An arginine juts from a helix near the start of the ATP synthase delta subunit of a Clostridia bacterium. Beside it lies a helical surface of alanines, leucines and aromatic rings, bordered by further charged side chains.

The target sequence is: MKKRQTVARRYAEAFFALALEQGLLEQVANDLELLRKTLEENRDLTLLVENQRIPAHRKYQVMGKIFAGRVENLTLNFLGVIFAKRREYYLKQIVAEFFQKADRHQGIMEVEIRTAVELSPETARSLETRLARSTGNKLRLKFRVQPELLGGALIRMGDKVIDGSVATKLKRLQQKLSSQGALS

The starting design, a minibinder of 89 residues, is: MIFSELDDFDEELEKASSKELEELVEELQDELDEEEDKEEVDEEKVEELYEKLKKIVKKTPSKKMSPKSRNFVLILLYLVKAFLSFFNQ

A model of the two together, with the target as the first chain:
């Protein structure tokens, strides 16, 4: 068993259970999403958080300036504990484990959708509706642009992969022609 | 001593100043850190940490412990609780 996954899972479990008992699960989930987006959009903040040479109280002070009034106090205090125990390298994993646990609690299925170009909001919404109806679950969609697909979509739902990409269809045609290549 | 038996802990908690409570919480954090790093975890010691943190949360008057400090202790309590549930898998 890898220690890094165990630590992150324990912290996520602790915060999930505490948030659930306090009746704050939705609020804390929104807070962690805001945290994740802010770190992704602000490289300097991410570097500050991950730099273990910076004292924990300074990291907590900075996070307070950014997030006070925008997140629950419990969320800020959780960050403070992470910094005090020097677990900041696990922060991204803790957030990921928290959302996995929250998804299981709500029966949410994570679906990755890769397309050659970015989908319009209308097409994305239509696809979400069709997938939710087909699976019978609430979905968390993750859209990725992968030009190598050339067109169509590749859809991953847990262990299932549905590959309707143009690239795969062309590859299958090329393989068929190569198998029959002595004919050309 | 903070690591003494639980029956003396209630009396120590009642007598503690705000500063002594902070020091006590720091010592409990250090004990938790030690157990988190062990390959063979002493489950009885972790259960003792759980009970001590629970008593601090439940029995400490608000004038001795700020809401922020209470949340810190509460988060530690849930970390220990999650750690204990790991052994029951």

All structures here are predicted, and every verdict on binding is computed from their interfaces rather than measured.

The binder's fourth helix lies across the target from Tyr60 to that arginine, Arg10, while its second helix presents acidic groups to target Arg10, Lys85 and Arg87. Each design is made from the best so far, called the parent, and compared with it. Its substitutions carry forward only if it becomes the new parent.

The first design makes F72K in the fourth helix, where the phenylalanine rests against target Val81. The substitution is predicted to boost binding, and this design becomes the parent. The lysine only grazes Val81, while binder Ile75 gains contact with target Leu74. Removing the ring may let the helix settle more closely.

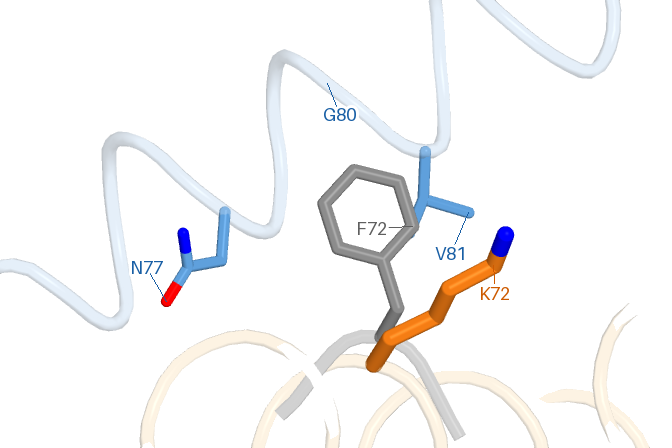
F72K is shown with target Asn77, Gly80 and Val81, the old side chain in gray, the new in orange and target residues in blue. Only one of the repeated predictions is pictured each time, with dashes for its possible hydrogen bonds; the discussion ignores those that don't recur across predictions.

L79V and A82G alter the same helix. Binder Leu79 lies against target Tyr11, Ala14 and Lys85, and binder Ala82 brushes target Gln5, Arg10, Glu13 and Ala14. Computed binding goes down. The valine meets Arg10, Tyr11 and Ala14 but not Lys85, and the glycine makes no lasting contact. Both new residues are smaller and less inclined to form a helix, so either could be responsible.

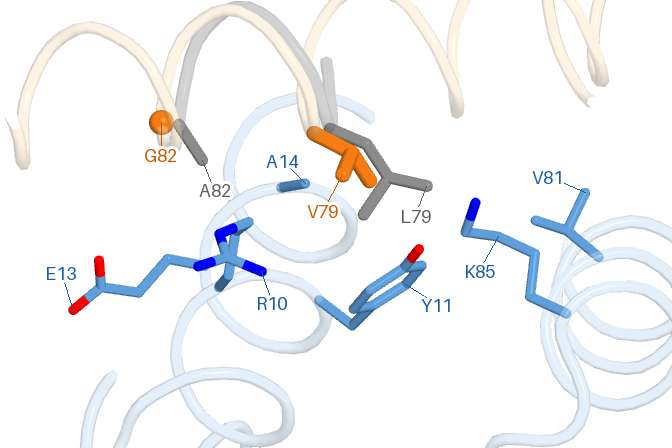
L79V and A82G are shown with target Arg10, Tyr11, Glu13, Ala14 and Lys85.

L74Q replaces a fourth-helix leucine touching target Leu18, and Q89D changes the binder's terminal residue, which has no regular partner. The design underperforms badly in silico. Binder Gln74 still touches Leu18 and adds a hydrogen bond to target Gln22, while the aspartate stays free. An exposed hydrogen bond may be poor compensation for a leucine pair, although the added charge could also matter.

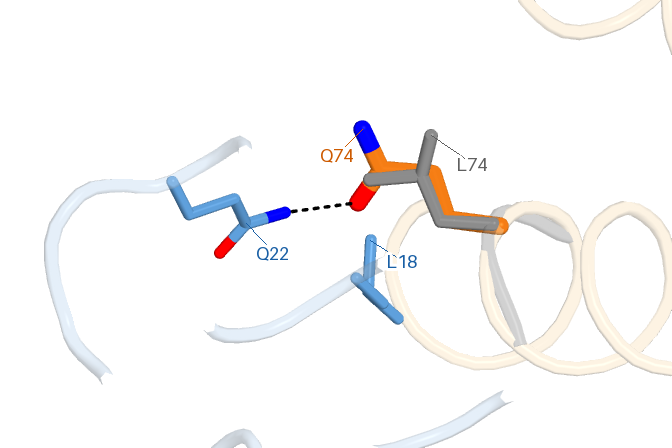
L74Q is shown with target Leu18 and Gln22.

E36F acts on the second helix, where the glutamate forms salt bridges with target Lys85 and Arg87 and a hydrogen bond with target Tyr11. It is predicted to destabilize the complex severely. No reliable binding arrangement emerges, so the ring's contacts are unknown. Phenylalanine offers neither the charge nor the oxygen atoms that this basic patch appears to need.

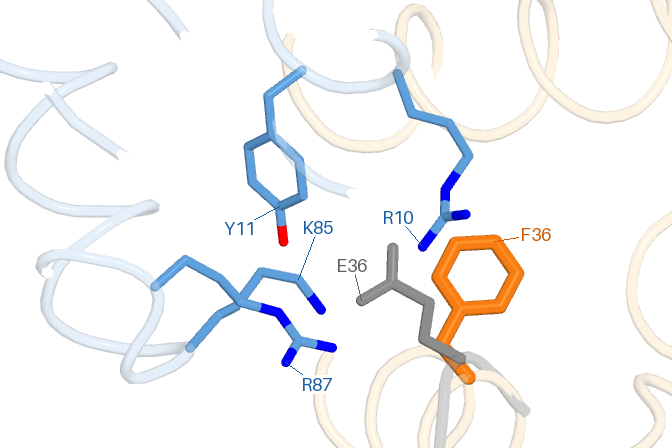
E36F is laid onto the parent's pose beside target Arg10, Tyr11, Lys85 and Arg87.

E36D changes the same glutamate, along with A82V at the lightly engaged alanine and F87L at a fourth-helix ring touching target Lys2. Computed binding is essentially unchanged. The aspartate pairs with target Arg10 and Arg87 but gives up Tyr11 and Lys85. The valine sits against target Arg10, Glu13 and Ala14, and the leucine finds no steady partner. Gains and losses may cancel.

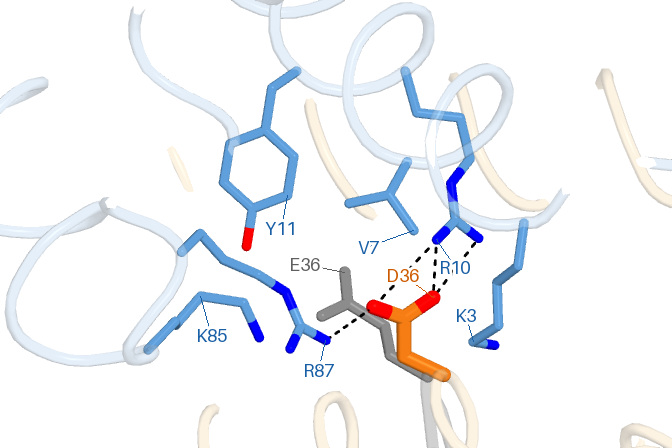
E36D is shown with target residues including Arg10, Tyr11, Lys85 and Arg87.

Q29E and D33Y lie in the second helix, where the glutamine skims target Ala84 and Lys85 and the aspartate forms a salt bridge with Lys85. The design matches the parent in silico. Both new side chains lean on Lys85, and the tyrosine hydrogen bonds to the backbone of target Val81. These contacts perhaps offset the loss of that lysine's salt bridges to binder positions 33 and 36.

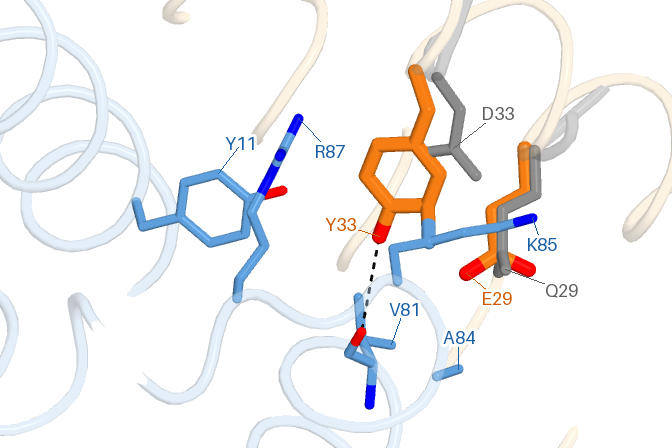
Q29E and D33Y are shown with target Tyr11, Val81, Ala84, Lys85 and Arg87.

Q89K puts a positive charge on the binder's unengaged terminal residue. Predicted binding holds level. Although binder Phe86 regains a contact with target Thr6, the lysine itself makes no persistent contact, which probably explains the indifference.

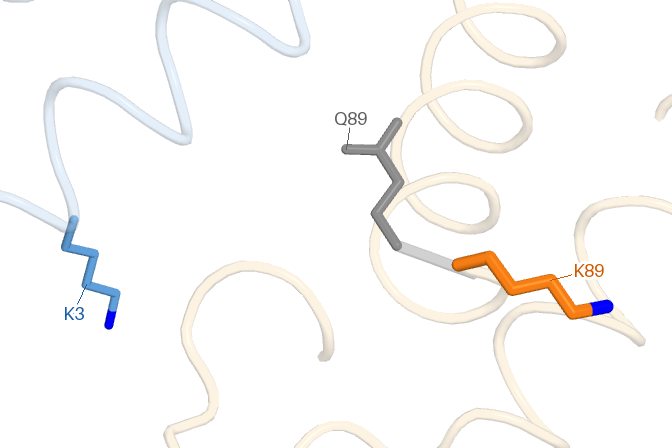
Q89K is shown with target Lys3.

N71R and F86E sit toward opposite ends of the fourth helix. The asparagine touches target Leu74 and hydrogen bonds to target Asn77, while the phenylalanine barely reaches target Lys3 and Gln5. The pair is predicted to stabilize the complex, giving a new parent. The arginine keeps the asparagine's contacts and adds target Asn73. Binder Glu86 forms a salt bridge with target Arg10, as does binder Glu36. Flanking Arg10 with carboxylates is a plausible benefit, but neither substitution is tested alone.

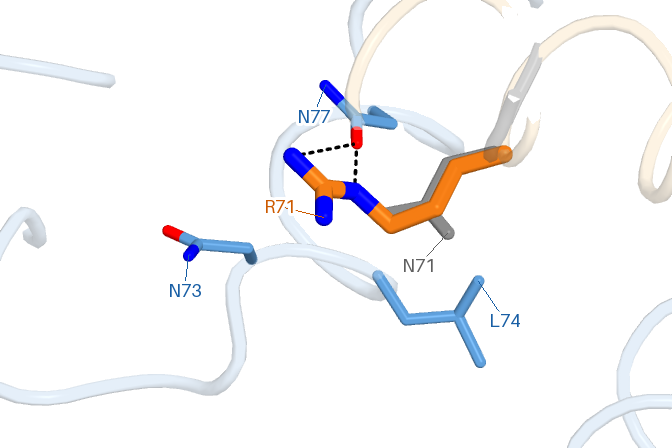
N71R is shown with target Asn73, Leu74 and Asn77.

The next design combines E36D, L74W and F83Y. In the parent, the glutamate engages target Arg10, Tyr11, Lys85 and Arg87, the leucine meets target Leu18, and the fourth-helix phenylalanine lies against Arg10. Computed binding goes down sharply. The aspartate keeps only the arginines, while both new rings retain their predecessors' partners. Since E36D was tolerated in other company, suspicion falls on the bulky tryptophan or the added hydroxyl, but the contacts do not settle the matter.

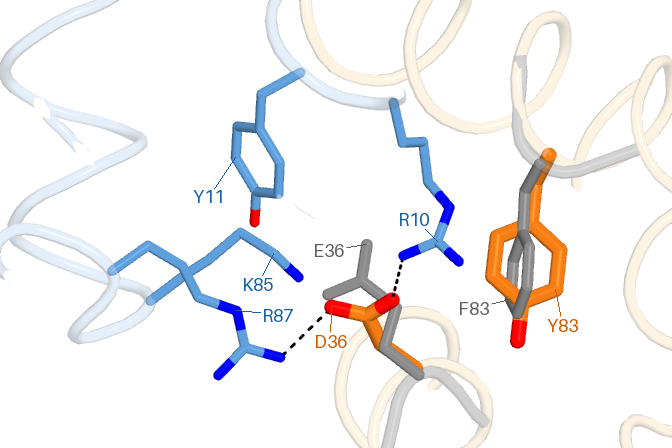
E36D and F83Y are shown with target Arg10, Tyr11, Lys85 and Arg87.

L32M replaces a second-helix leucine that just reaches target Lys85. The predicted stability of the complex hardly moves. Methionine lies more fully against the lysine, but extra contact with such a flexible side chain seems to be worth little.

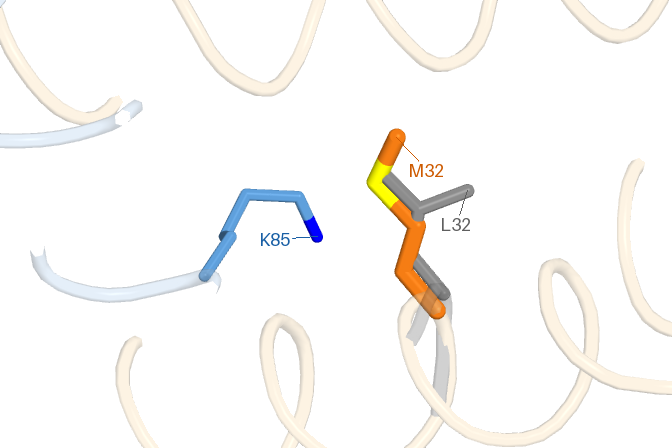
L32M is shown with target Lys85.

K68Y, L74E and L79A all alter the fourth helix. Binder Lys68 rests on target Tyr60, binder Leu74 on target Leu18, and binder Leu79 on target Tyr11, Ala14 and Lys85. Together the substitutions are predicted to diminish binding greatly, and the binder can no longer be placed with confidence. A charge beside Leu18 and a cavity over Ala14 would both undermine nonpolar packing, though the new tyrosine may share the blame.

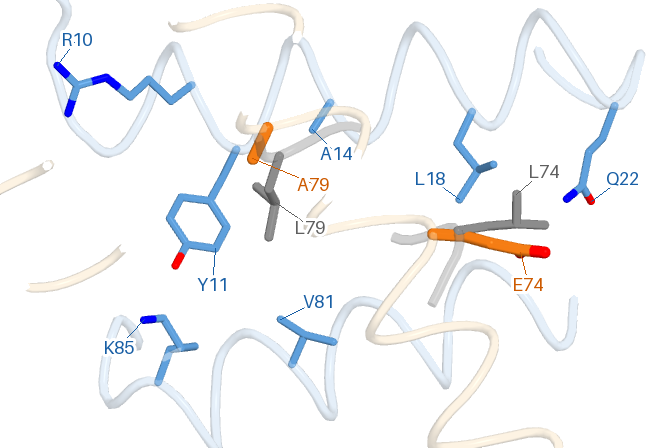
L74E and L79A are shown with target Tyr11, Ala14, Leu18, Gln22 and Lys85.

D33S, R71N and A82V come next. The aspartate pairs with target Lys85, the arginine touches target Asn73, Leu74 and Asn77, and the alanine now sits against target Arg10, Glu13 and Ala14. This design outperforms the parent in silico and replaces it. Binder Ser33 stays against Lys85 and gains a backbone hydrogen bond with target Arg87. Binder Asp30 takes over the pairing with Lys85, which binder Glu36 releases, and binder Gln29 hydrogen bonds to the backbone of target Val81.

The restored asparagine gives up only Asn73, suggesting that arginine is dispensable at binder position 71. The valine covers the same patch as the alanine with more bulk. Fuller packing or the rearranged polar network could explain the gain, though A82V also appeared in a design that made no headway.

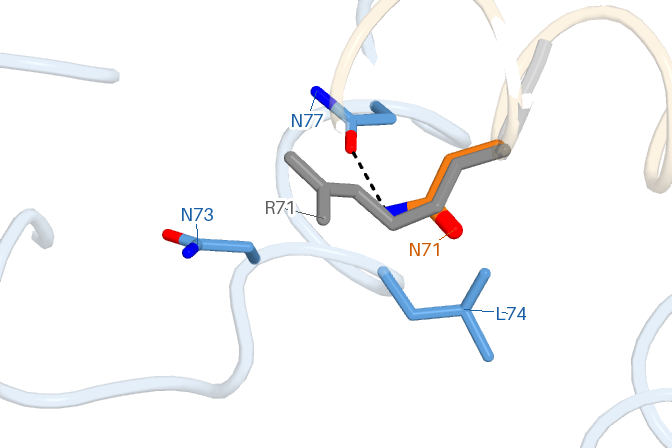
R71N is shown with target Asn73, Leu74 and Asn77.

F3Y adds a hydroxyl to a first-helix ring with no regular target contact. Computed binding stays about the same. The tyrosine is equally unengaged, as expected for a position away from the interface.

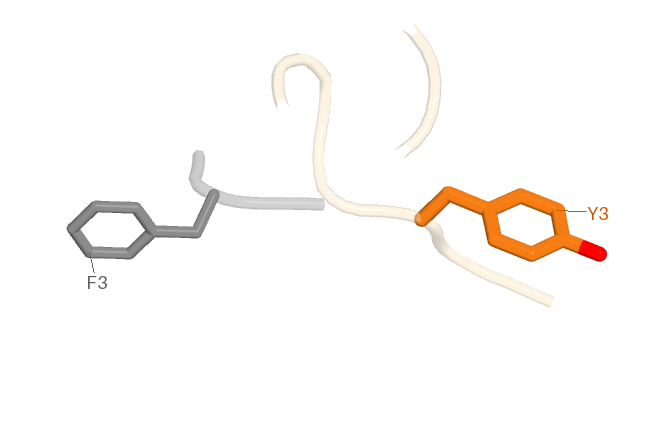
F3Y is shown with the parent laid onto the new pose and no target residue near enough to draw.

E36A, I75Q and E86D span both contacting helices. Binder Glu36 holds target Arg10, Tyr11 and Arg87, binder Ile75 nestles among target Leu74, Asn77, Phe78 and Val81, and binder Glu86 pairs with Arg10. The combination is predicted to destabilize the complex heavily, leaving no trustworthy model of its contacts. Losing the carboxylate at position 36 echoes E36F, but a polar amide in a largely nonpolar pocket and a shorter reach toward Arg10 may add to the cost.

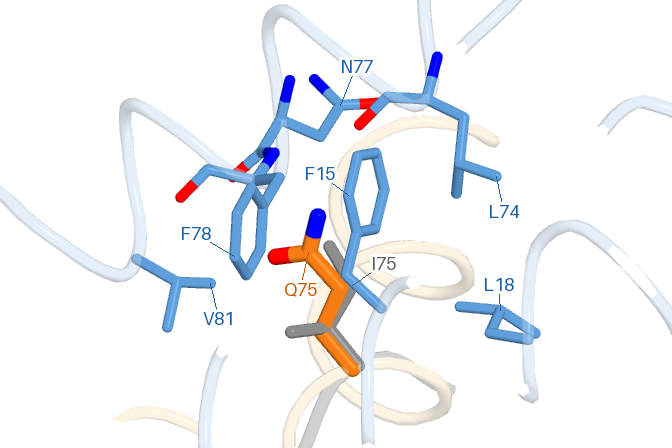
I75Q is laid onto the parent's pose among target Phe15, Leu18, Leu74, Asn77, Phe78 and Val81.

E5S and E35Q neutralize glutamates in the first and second helices, neither with a steady target partner. The design performs on a par with the parent in silico. The serine remains free, the glutamine brushes target Arg4, and binder Ser33 loses its backbone hydrogen bond with target Arg87. These outlying charges seem to contribute little.

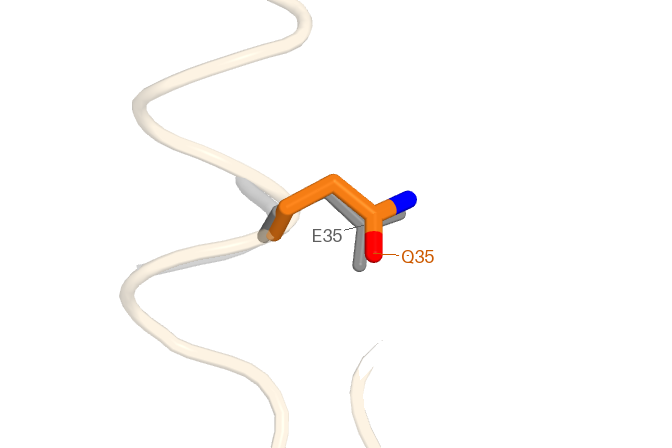
E35Q is shown with no target residue close enough to draw.

The best design overall is the one produced by D33S, R71N and A82V. It differs from the start by D33S, F72K, A82V and F86E, has a confidently modelled interface, and far outperforms the starting design in silico.

Its sequence is: MIFSELDDFDEELEKASSKELEELVEELQDELSEEEDKEEVDEEKVEELYEKLKKIVKKTPSKKMSPKSRNKVLILLYLVKVFLSEFNQ

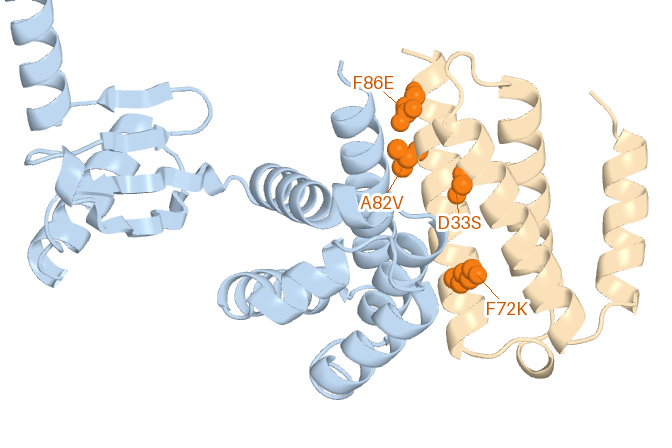
The final complex is shown with the target in pale blue, the binder in pale orange and the side chains that differ from the start as orange spheres.

Against this target, the predictions favor a largely nonpolar helical face flanked by well-placed acids. Binder Ile75 fills the pocket by target Phe78 and Val81, while binder Leu74, Tyr78, Leu79, Val82 and Phe83 cover the target helix from Arg10 to Leu18. Binder position 71 suits a hydrogen-bonding partner for target Asn77, and position 72 does better with lysine than phenylalanine. At the basic patch, the clearest preference is for a carboxylate at binder position 36, where glutamate reaches target Arg10, Tyr11 and Arg87. It is supported by binder Glu86 on Arg10, binder Asp30 on Lys85 and binder Asp37 on Arg87.

The predictions disfavor removing the acid at position 36. On the less direct evidence of combined substitutions, they also disfavor polar or oversized residues at binder position 74, a polar residue at 75, and trimmed side chains at 79 and 82.